# Reading a nanobody interface on TsaE

The target was TsaE from Maritalea, a protein involved in making the tRNA modification threonylcarbamoyladenosine. Its binding site combined several helices with adjoining loops, offering both nonpolar side chains and exposed backbone groups. The binder was a 118-residue nanobody.

Target sequence: MIHDDQLSIILVSERATLDFAKMLYSLMQPGDIVTLTGDLGAGKSFLARALLRHAANDPELEVPSPTFSLVQNYQLPNQSFLHADLYRLSDESEAQELGLFDDDQAVLLIEWPERLPGLVERATFNLSLHLISEMLDGRTLHVWGEPTRLEALAHVVESGSDSGIKLI

Starting nanobody: QWQLVESGGGLVQAGGSLRLSCTASGFPVSNYAIGWYRQTAGNEREWVAFIAKEDNTVYADSVKGRFTISRDNAKNTVYLQMNSLKPEDTAVYYCATGRRNPGGGISWGQGTPVTVSS

The predicted pose of the binder on its target:
């Protein structure tokens, strides 16, 4: 269940991370903002790519890193997405020029959200991935954000069985 | 602006069945997770069941095996089929979505009352 206003999850393998992306997608709604933070190399872009490939029903979808372009737009059949990496964002006016918030029906997947003050407070879900030293492909995932949305995620995770996704 | 409207409640004897409806206007139910909740006098609302995109369904332990949530996208409606009803299922039933109001938060409707007599 939710403790200290966050949900904590162990993803025991790369397959568990893929399965979690599917769970997260099933709970996403138009206009959701999802932030991705955590350890270097912990798989933030892997999770975003897995989610976009699932949403597109295309495991071969090209999901190039938005590190230099800042924003990549995905107009998928049932939901548009923006995948953004704000590491190189110069200021808030650049976010406006890139159209990051222009489509209020798009789901935003945002890496390096701290580059834009106030974004984490506005997010539906804030995800933080951390390496587990004794578990090569395992990750600890912390999630916080809107309370009712966190409750829904907790219910989905608790109802899962042998997926390798474990609520702590 | 959007709405969710509950209907289908009533009086039923224990062991009976009832189907509740949650009809949306202003948005397509296919794009949202929709949940059913219930409340008895003097208690907090209790989560009952929920249907996510791609018809992923989740149930509270107290109703698992007895209740079934489903969706009809053409009618823009989510159903809660309640079978093997017990007096403990007596409550006002609400549906809700995580779709944000302009001011934030969930907007609860008036609900649909269900009474299960012994």
């Amino acid at each position: 269940m939710i403790h200290d206003d966050q949900l904590s999850i162990i993803l025991v393998s790369e397959r568990a991370t893929l399965d979690f992306a599917k769970m997260l997608y099933s709970l996403m709604q138009p206009g959701d903002i999802v932030t991705l933070t955590g350890d270097l190399g912990a798989g933030k872009s892997f999770l975003a790519r897995a989610l976009l490939r699932h949403a597109a029903n295309d495991p071969e979808l090209e999901v190039p890193s938005p590190t230099f372009s800042l924003v990549q737009n995905y107009q998928l059949p049932n939901q548009s997405f923006l995948h953004a990496d704000l590491y190189r964002l110069s200021d808030e006016s650049e976010a406006q020029e890139l159209g990051l918030f222009d489509d209020d029906q798009a789901v935003l997947l945002i890496e390096w959200p701290e580059r834009l003050p106030g974004l984490v407070e506005r997010a539906t879900f804030n995800l933080s991935l951390h390496l587990i030293s004794e578990m090569l492909d395992g990750r600890t995932l912390h999630v916080w954000g809107e309370p009712t949305r966190l409750e829904a995620l907790a219910h989905v995770v608790e109802s899962g069985s042998d997926s390798g996704i474990k609520l702590i | 602006q959007w709405q969710l409207v509950e209907s289908g409640g009533g009086l039923v004897q224990a062991g009976g069945s009832l189907r509740l409806s949650c009809t949306a206007s202003g948005f397509p139910v296919s794009n949202y997770a929709i949940g059913w909740y219930r409340q008895t006098a003097g208690n907090e609302r209790e989560w009952v069941a929920f249907i996510a995109k791609e018809d992923n369904t989740v149930y509270a332990d107290s109703v698992k095996g007895r209740f079934t949530i489903s969706r009809d996208n053409a009618k823009n409606t989510v159903y809660l089929q309640m079978n093997s009803l017990k007096p403990e299922d007596t409550a006002v039933y609400y549906c809700a979505t995580g779709r944000r109001n302009p001011g934030g938060g969930i907007s609860w409707g008036q609900g649909t009352p269900v009474t299960v007599s012994s």

Every structure and binding outcome described here was predicted by computation, not measured. Residues are numbered sequentially along each chain, not by an antibody scheme.

At the start, the binder's CDR1 lay against target Gln29 and Pro30, CDR2 spanned the target helices bearing Ser26 and His155, and CDR3 reached target Gln29, Glu146 and Thr148. Each variant was made from, and compared with, the best design so far, called the reference.

## 1. Tyr32Gln and Arg100Tyr

The Tyr32Gln and Arg100Tyr variant was predicted to be a far weaker binder than the reference. Binder Tyr32 had rested on target Gln29 and Pro30, and binder Arg100 had formed a salt bridge with target Glu146. The variant could not be placed reliably, and neither substitution could be blamed individually.

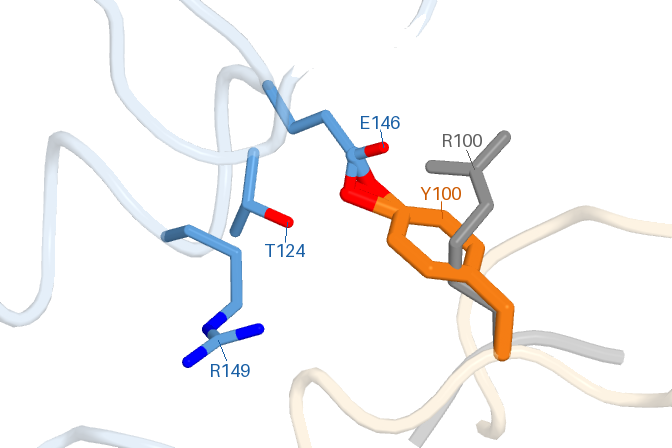
Arg100Tyr near target Thr124, Glu146 and Arg149, with the old side chain gray, the new one orange and target residues blue. Throughout, dashed lines are the polar contacts of just the one model drawn; the description keeps to bonds found in a majority of the models.

## 2. Arg100Ser and Asn101Arg

With Arg100Ser and Asn101Arg in CDR3, the binder was predicted to associate far more readily, and it became the reference. Binder Ser100 gave up the salt bridge but hydrogen-bonded to target Asp32 and the backbone of Pro30. Binder Asn101 had lacked a steady partner, whereas arginine bonded to the target backbone at Gly31, Asp103, Asp104 and Ala106, despite the like charge of target Arg122 nearby. Both new side chains donate hydrogen bonds, which plausibly suited these loops, but their contributions were not separated here.

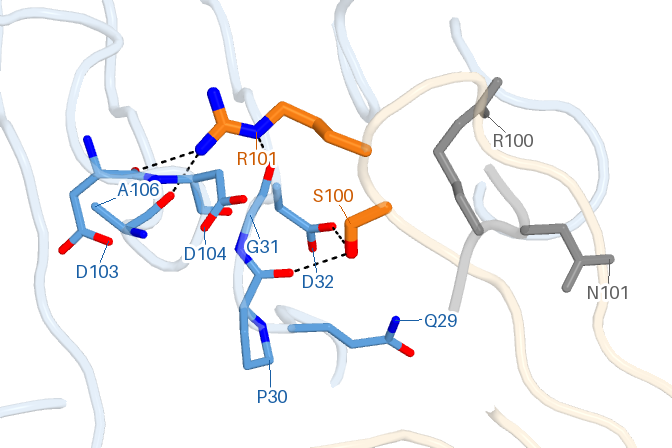
Arg100Ser and Asn101Arg near target Pro30, Asp32 and Asp104, with the old binder laid onto the new pose.

## 3. Gly105Ala

Gly105Ala impaired predicted binding and was discarded. This CDR3 glycine had only grazed target Glu146, and alanine found no lasting contact, so the contacts explained little. The loop may have needed a backbone shape that glycine adopts more easily.

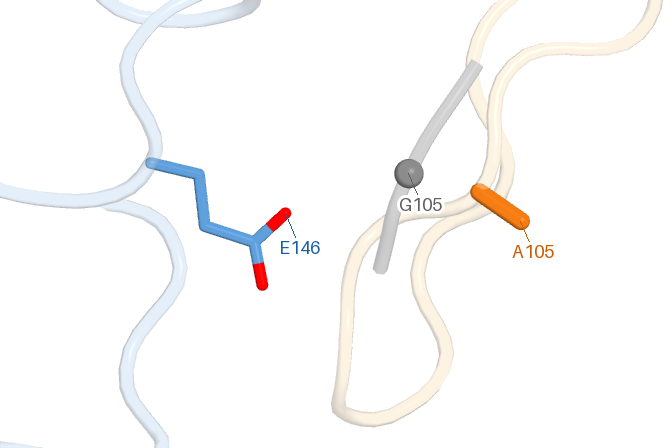
Gly105Ala near target Glu146.

## 4. Glu54Ser

The change was Glu54Ser, and the modelled hold on the target became far looser. The CDR2 glutamate had lain against target Tyr25 and His54, hydrogen-bonding to the histidine. Serine was perhaps too short to do the same, although no dependable bound structure emerged to show this.

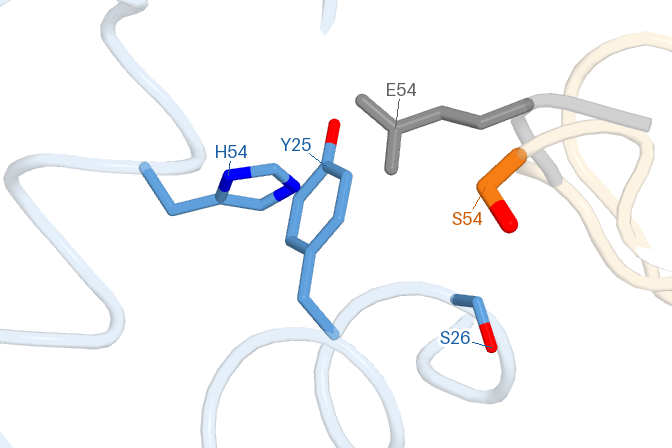
Glu54Ser near target Tyr25, Ser26 and His54, with the variant laid onto the earlier design's pose.

## 5. Lys53Trp and Asn56Thr

What Lys53Trp and Asn56Thr did to predicted binding was reduce it sharply. Binder Lys53 had hydrogen-bonded to the backbone of target Tyr25 and Met28, and binder Asn56 to target Ser26. The variant's placement was uncertain. A rigid indole and a short, branched threonine may have served these polar partners poorly, but either substitution could have caused the loss.

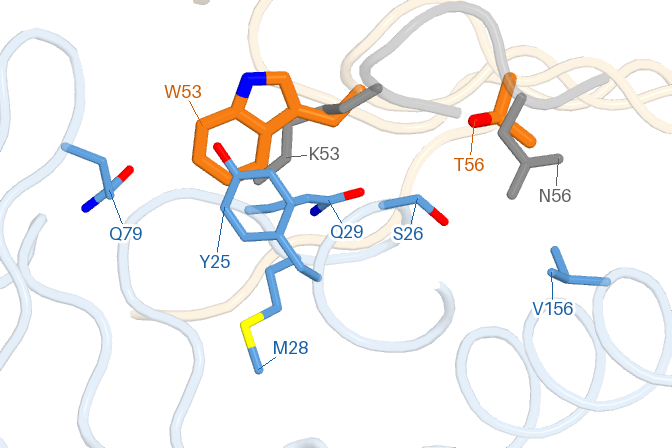
Lys53Trp and Asn56Thr near target Tyr25, Ser26 and Met28.

## 6. Asn31Phe

Introducing Asn31Phe gave no appreciable shift in computed binding, so asparagine stayed. Both side chains at this CDR1 position leaned on target Pro30, and the larger nonpolar ring apparently added nothing useful.

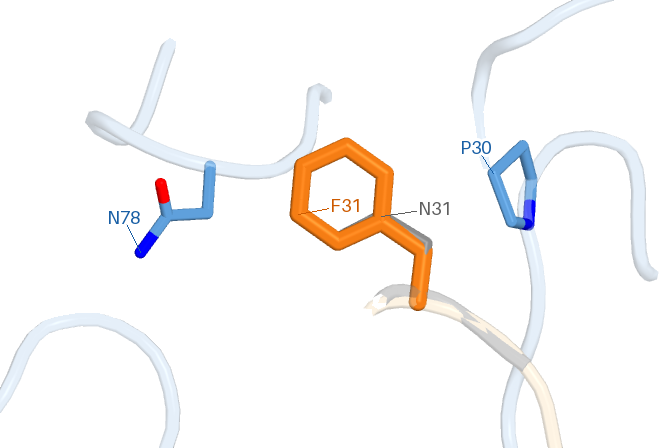
Asn31Phe near target Pro30 and Asn78.

## 7. Ala52Lys and Gly105Ala

The Ala52Lys and Gly105Ala variant was modelled as a far weaker binder, with no trustworthy position on the target. Binder Ala52 had sat against target Ser26, where a long, charged lysine may not have fitted. Gly105Ala, near target Glu146, had done less harm alone, suggesting that lysine added to the damage.

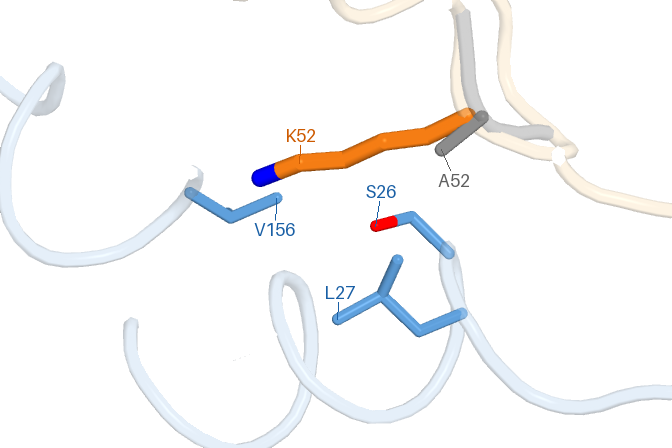
Ala52Lys near target Ser26, Leu27 and Val156, with the variant laid onto the earlier design's pose.

## 8. Lys53Arg

The Lys53Arg variant was expected to associate more readily than the reference, and replaced it. Arginine kept lysine's contacts with target Ser26 and Met28, still engaged Tyr25, and added hydrogen bonds to target Gln79 and the backbone of Asn78. Since the charge was unchanged, the gain probably came from the longer reach and additional donors of the guanidinium group.

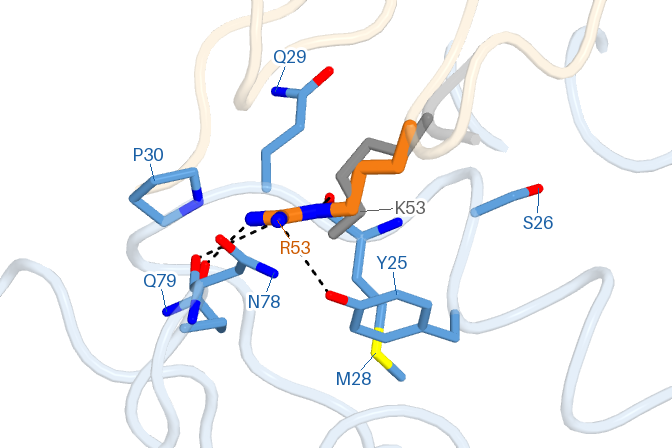
Lys53Arg near target Tyr25, Met28, Asn78 and Gln79.

## 9. Phe50Trp and Val58Met

Phe50Trp with Val58Met greatly impaired predicted binding. Binder Phe50 had covered target Leu27, Ala152, His155 and Val156, but tryptophan retained only Leu27 and Ala152. Binder Met58 kept valine's contacts with target His155 and Val156 and reached Ser159. Elsewhere, binder Arg53 and Ser100 lost bonds to the backbone of target Asn78 and Pro30, respectively. The combined bulk in CDR2 may have shifted the binder's seating.

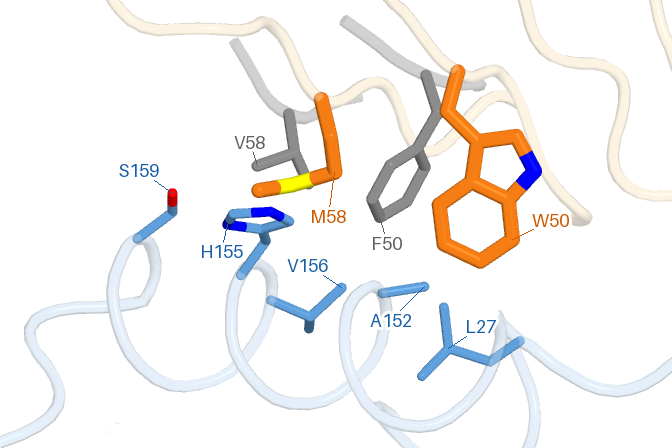
Phe50Trp and Val58Met near target Leu27, Ala152, His155, Val156 and Ser159.

## 10. Ala33Val

The change was Ala33Val, and the computed hold became tighter, making this the reference. The CDR1 residue kept its backbone hydrogen bond to target Gln29, while valine's added methyl groups brought it against target Leu27. This modest enlargement probably filled a nonpolar gap.

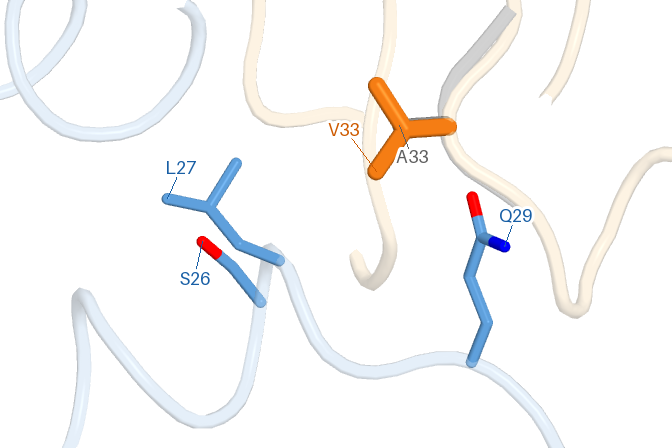
Ala33Val near target Ser26, Leu27 and Gln29.

## 11. Tyr32Trp and Ala52Ser

The effect of Tyr32Trp and Ala52Ser on predicted binding was to reduce it. Both kept their target partners, Gln29 and Pro30 for the aromatic residue and Ser26 for the small one. Their neighbours changed, however: binder Asn31 traded target Pro30 for Asn78, binder Phe50 left target His155, and binder Asn56 lost its bond to target Ser26. New contacts elsewhere apparently did not compensate, and neither substitution was kept.

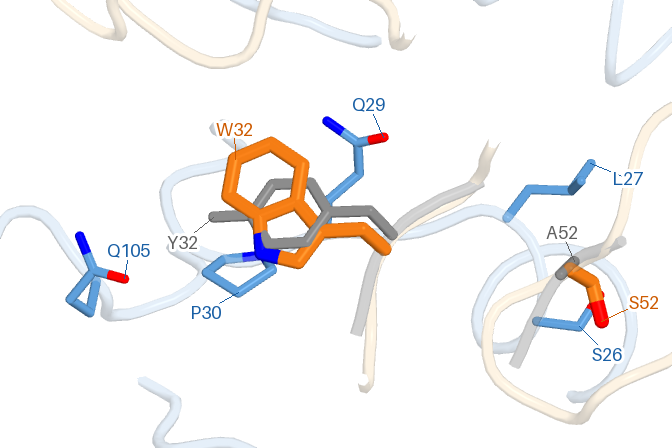
Tyr32Trp and Ala52Ser near target Ser26, Gln29 and Pro30.

## 12. Glu54Tyr

Introducing Glu54Tyr brought a decline in modelled binding. Tyrosine still touched target Tyr25 but lost target His54, while binder Ala52 and Asn56 parted from target Ser26. With both serine and tyrosine unfavorable here, glutamate's carboxylate and its bond to the histidine seemed to matter.

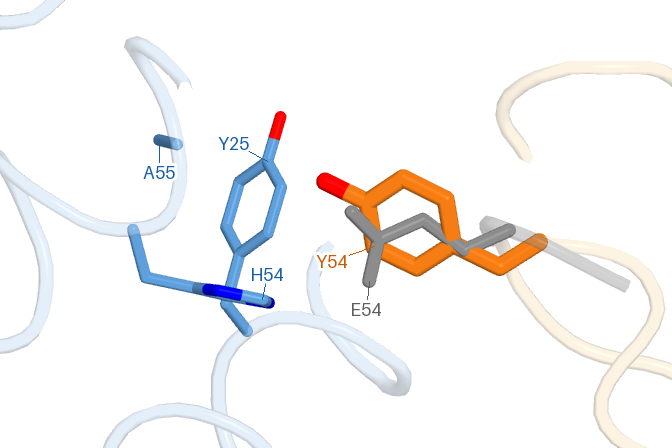
Glu54Tyr near target Tyr25, His54 and Ala55.

## 13. Val58Ile and Arg101Leu

The Val58Ile and Arg101Leu variant was predicted to bind more weakly than the reference. Binder Ile58 added target Ser159 to valine's contacts. Binder Leu101, whose side chain cannot hydrogen-bond, kept none of arginine's contacts. Binder Thr97 gained a bond to target Gln29, but binder Asn56 lost target Ser26. Either substitution could have caused the decline.

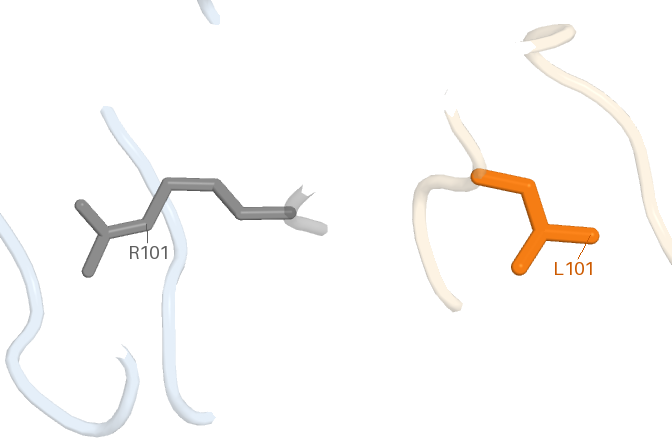
Arg101Leu, with the old binder laid onto the new pose and no target residue close enough to draw.

## 14. Arg101Ser

The Arg101Ser variant was expected to associate about as readily as the reference, which was retained. Serine lost arginine's whole network with the target backbone and merely brushed target Glu146, so the contacts did not explain the result. It suggested that the gain in variant 2 owed more to Arg100Ser, and that losing arginine did not alone account for variant 13.

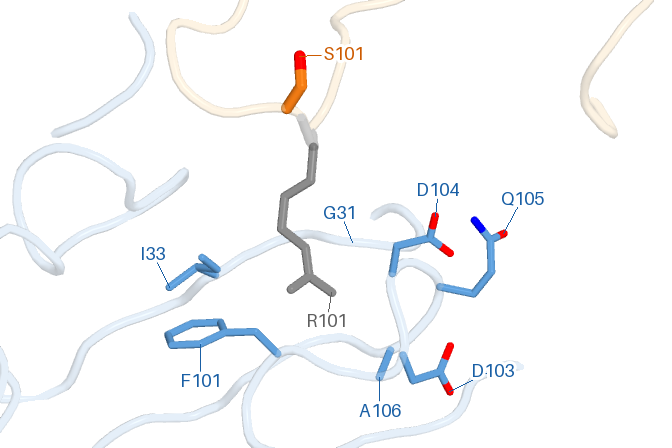
Arg101Ser near target Gly31, Asp103, Asp104 and Ala106.

## 15. Asn31Asp

Asn31Asp made essentially no difference to predicted binding and was not adopted. Aspartate met target Pro30 as asparagine and phenylalanine had, suggesting a contact tolerant of both negative charge and bulk.

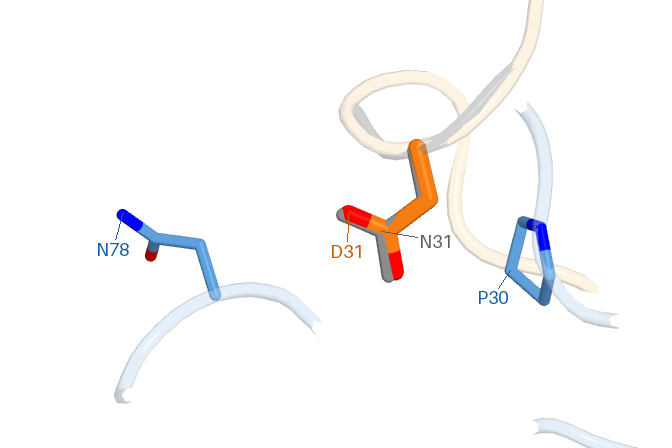
Asn31Asp near target Pro30 and Asn78.

## The resulting design

The best design was variant 10, carrying Ala33Val, Lys53Arg, Arg100Ser and Asn101Arg. It was predicted to bind far better than the start, with a confidently modelled interface.

Final sequence: QWQLVESGGGLVQAGGSLRLSCTASGFPVSNYVIGWYRQTAGNEREWVAFIAREDNTVYADSVKGRFTISRDNAKNTVYLQMNSLKPEDTAVYYCATGRSRPGGGISWGQGTPVTVSS

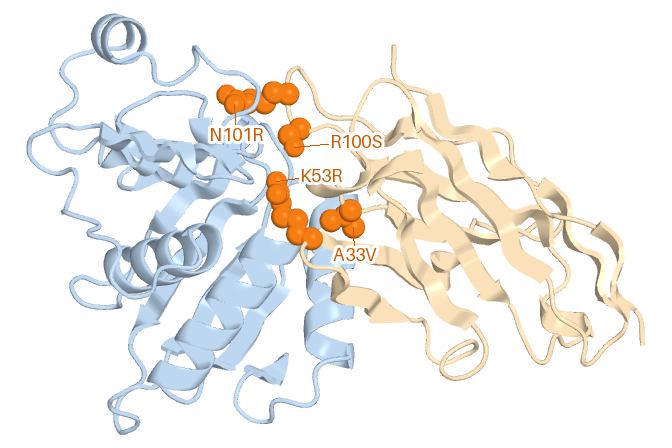
The whole final complex, with the target pale blue, the binder pale orange and side chains differing from the start as orange spheres.

## What this target wants

The predictions favored closely fitted nonpolar side chains against the target helices: binder Val33 on target Leu27, and binder Phe50 and Val58 over target His155 and Val156. Around these they favored specific polar partners, with binder Arg53 reaching target Asn78 and Gln79, and binder Glu54 meeting target His54. In CDR3, the small, polar Ser100 appeared to suit target Pro30 and Asp32, although it was never tested alone. Binder position 101 accepted arginine or serine, and position 31 was permissive.

The predictions disfavored serine or tyrosine at binder position 54 and alanine at 105. Paired substitutions also argued, less specifically, against enlarging binder Ala52, Phe50 or Val58, replacing Tyr32 or Asn56, or putting tryptophan at position 53.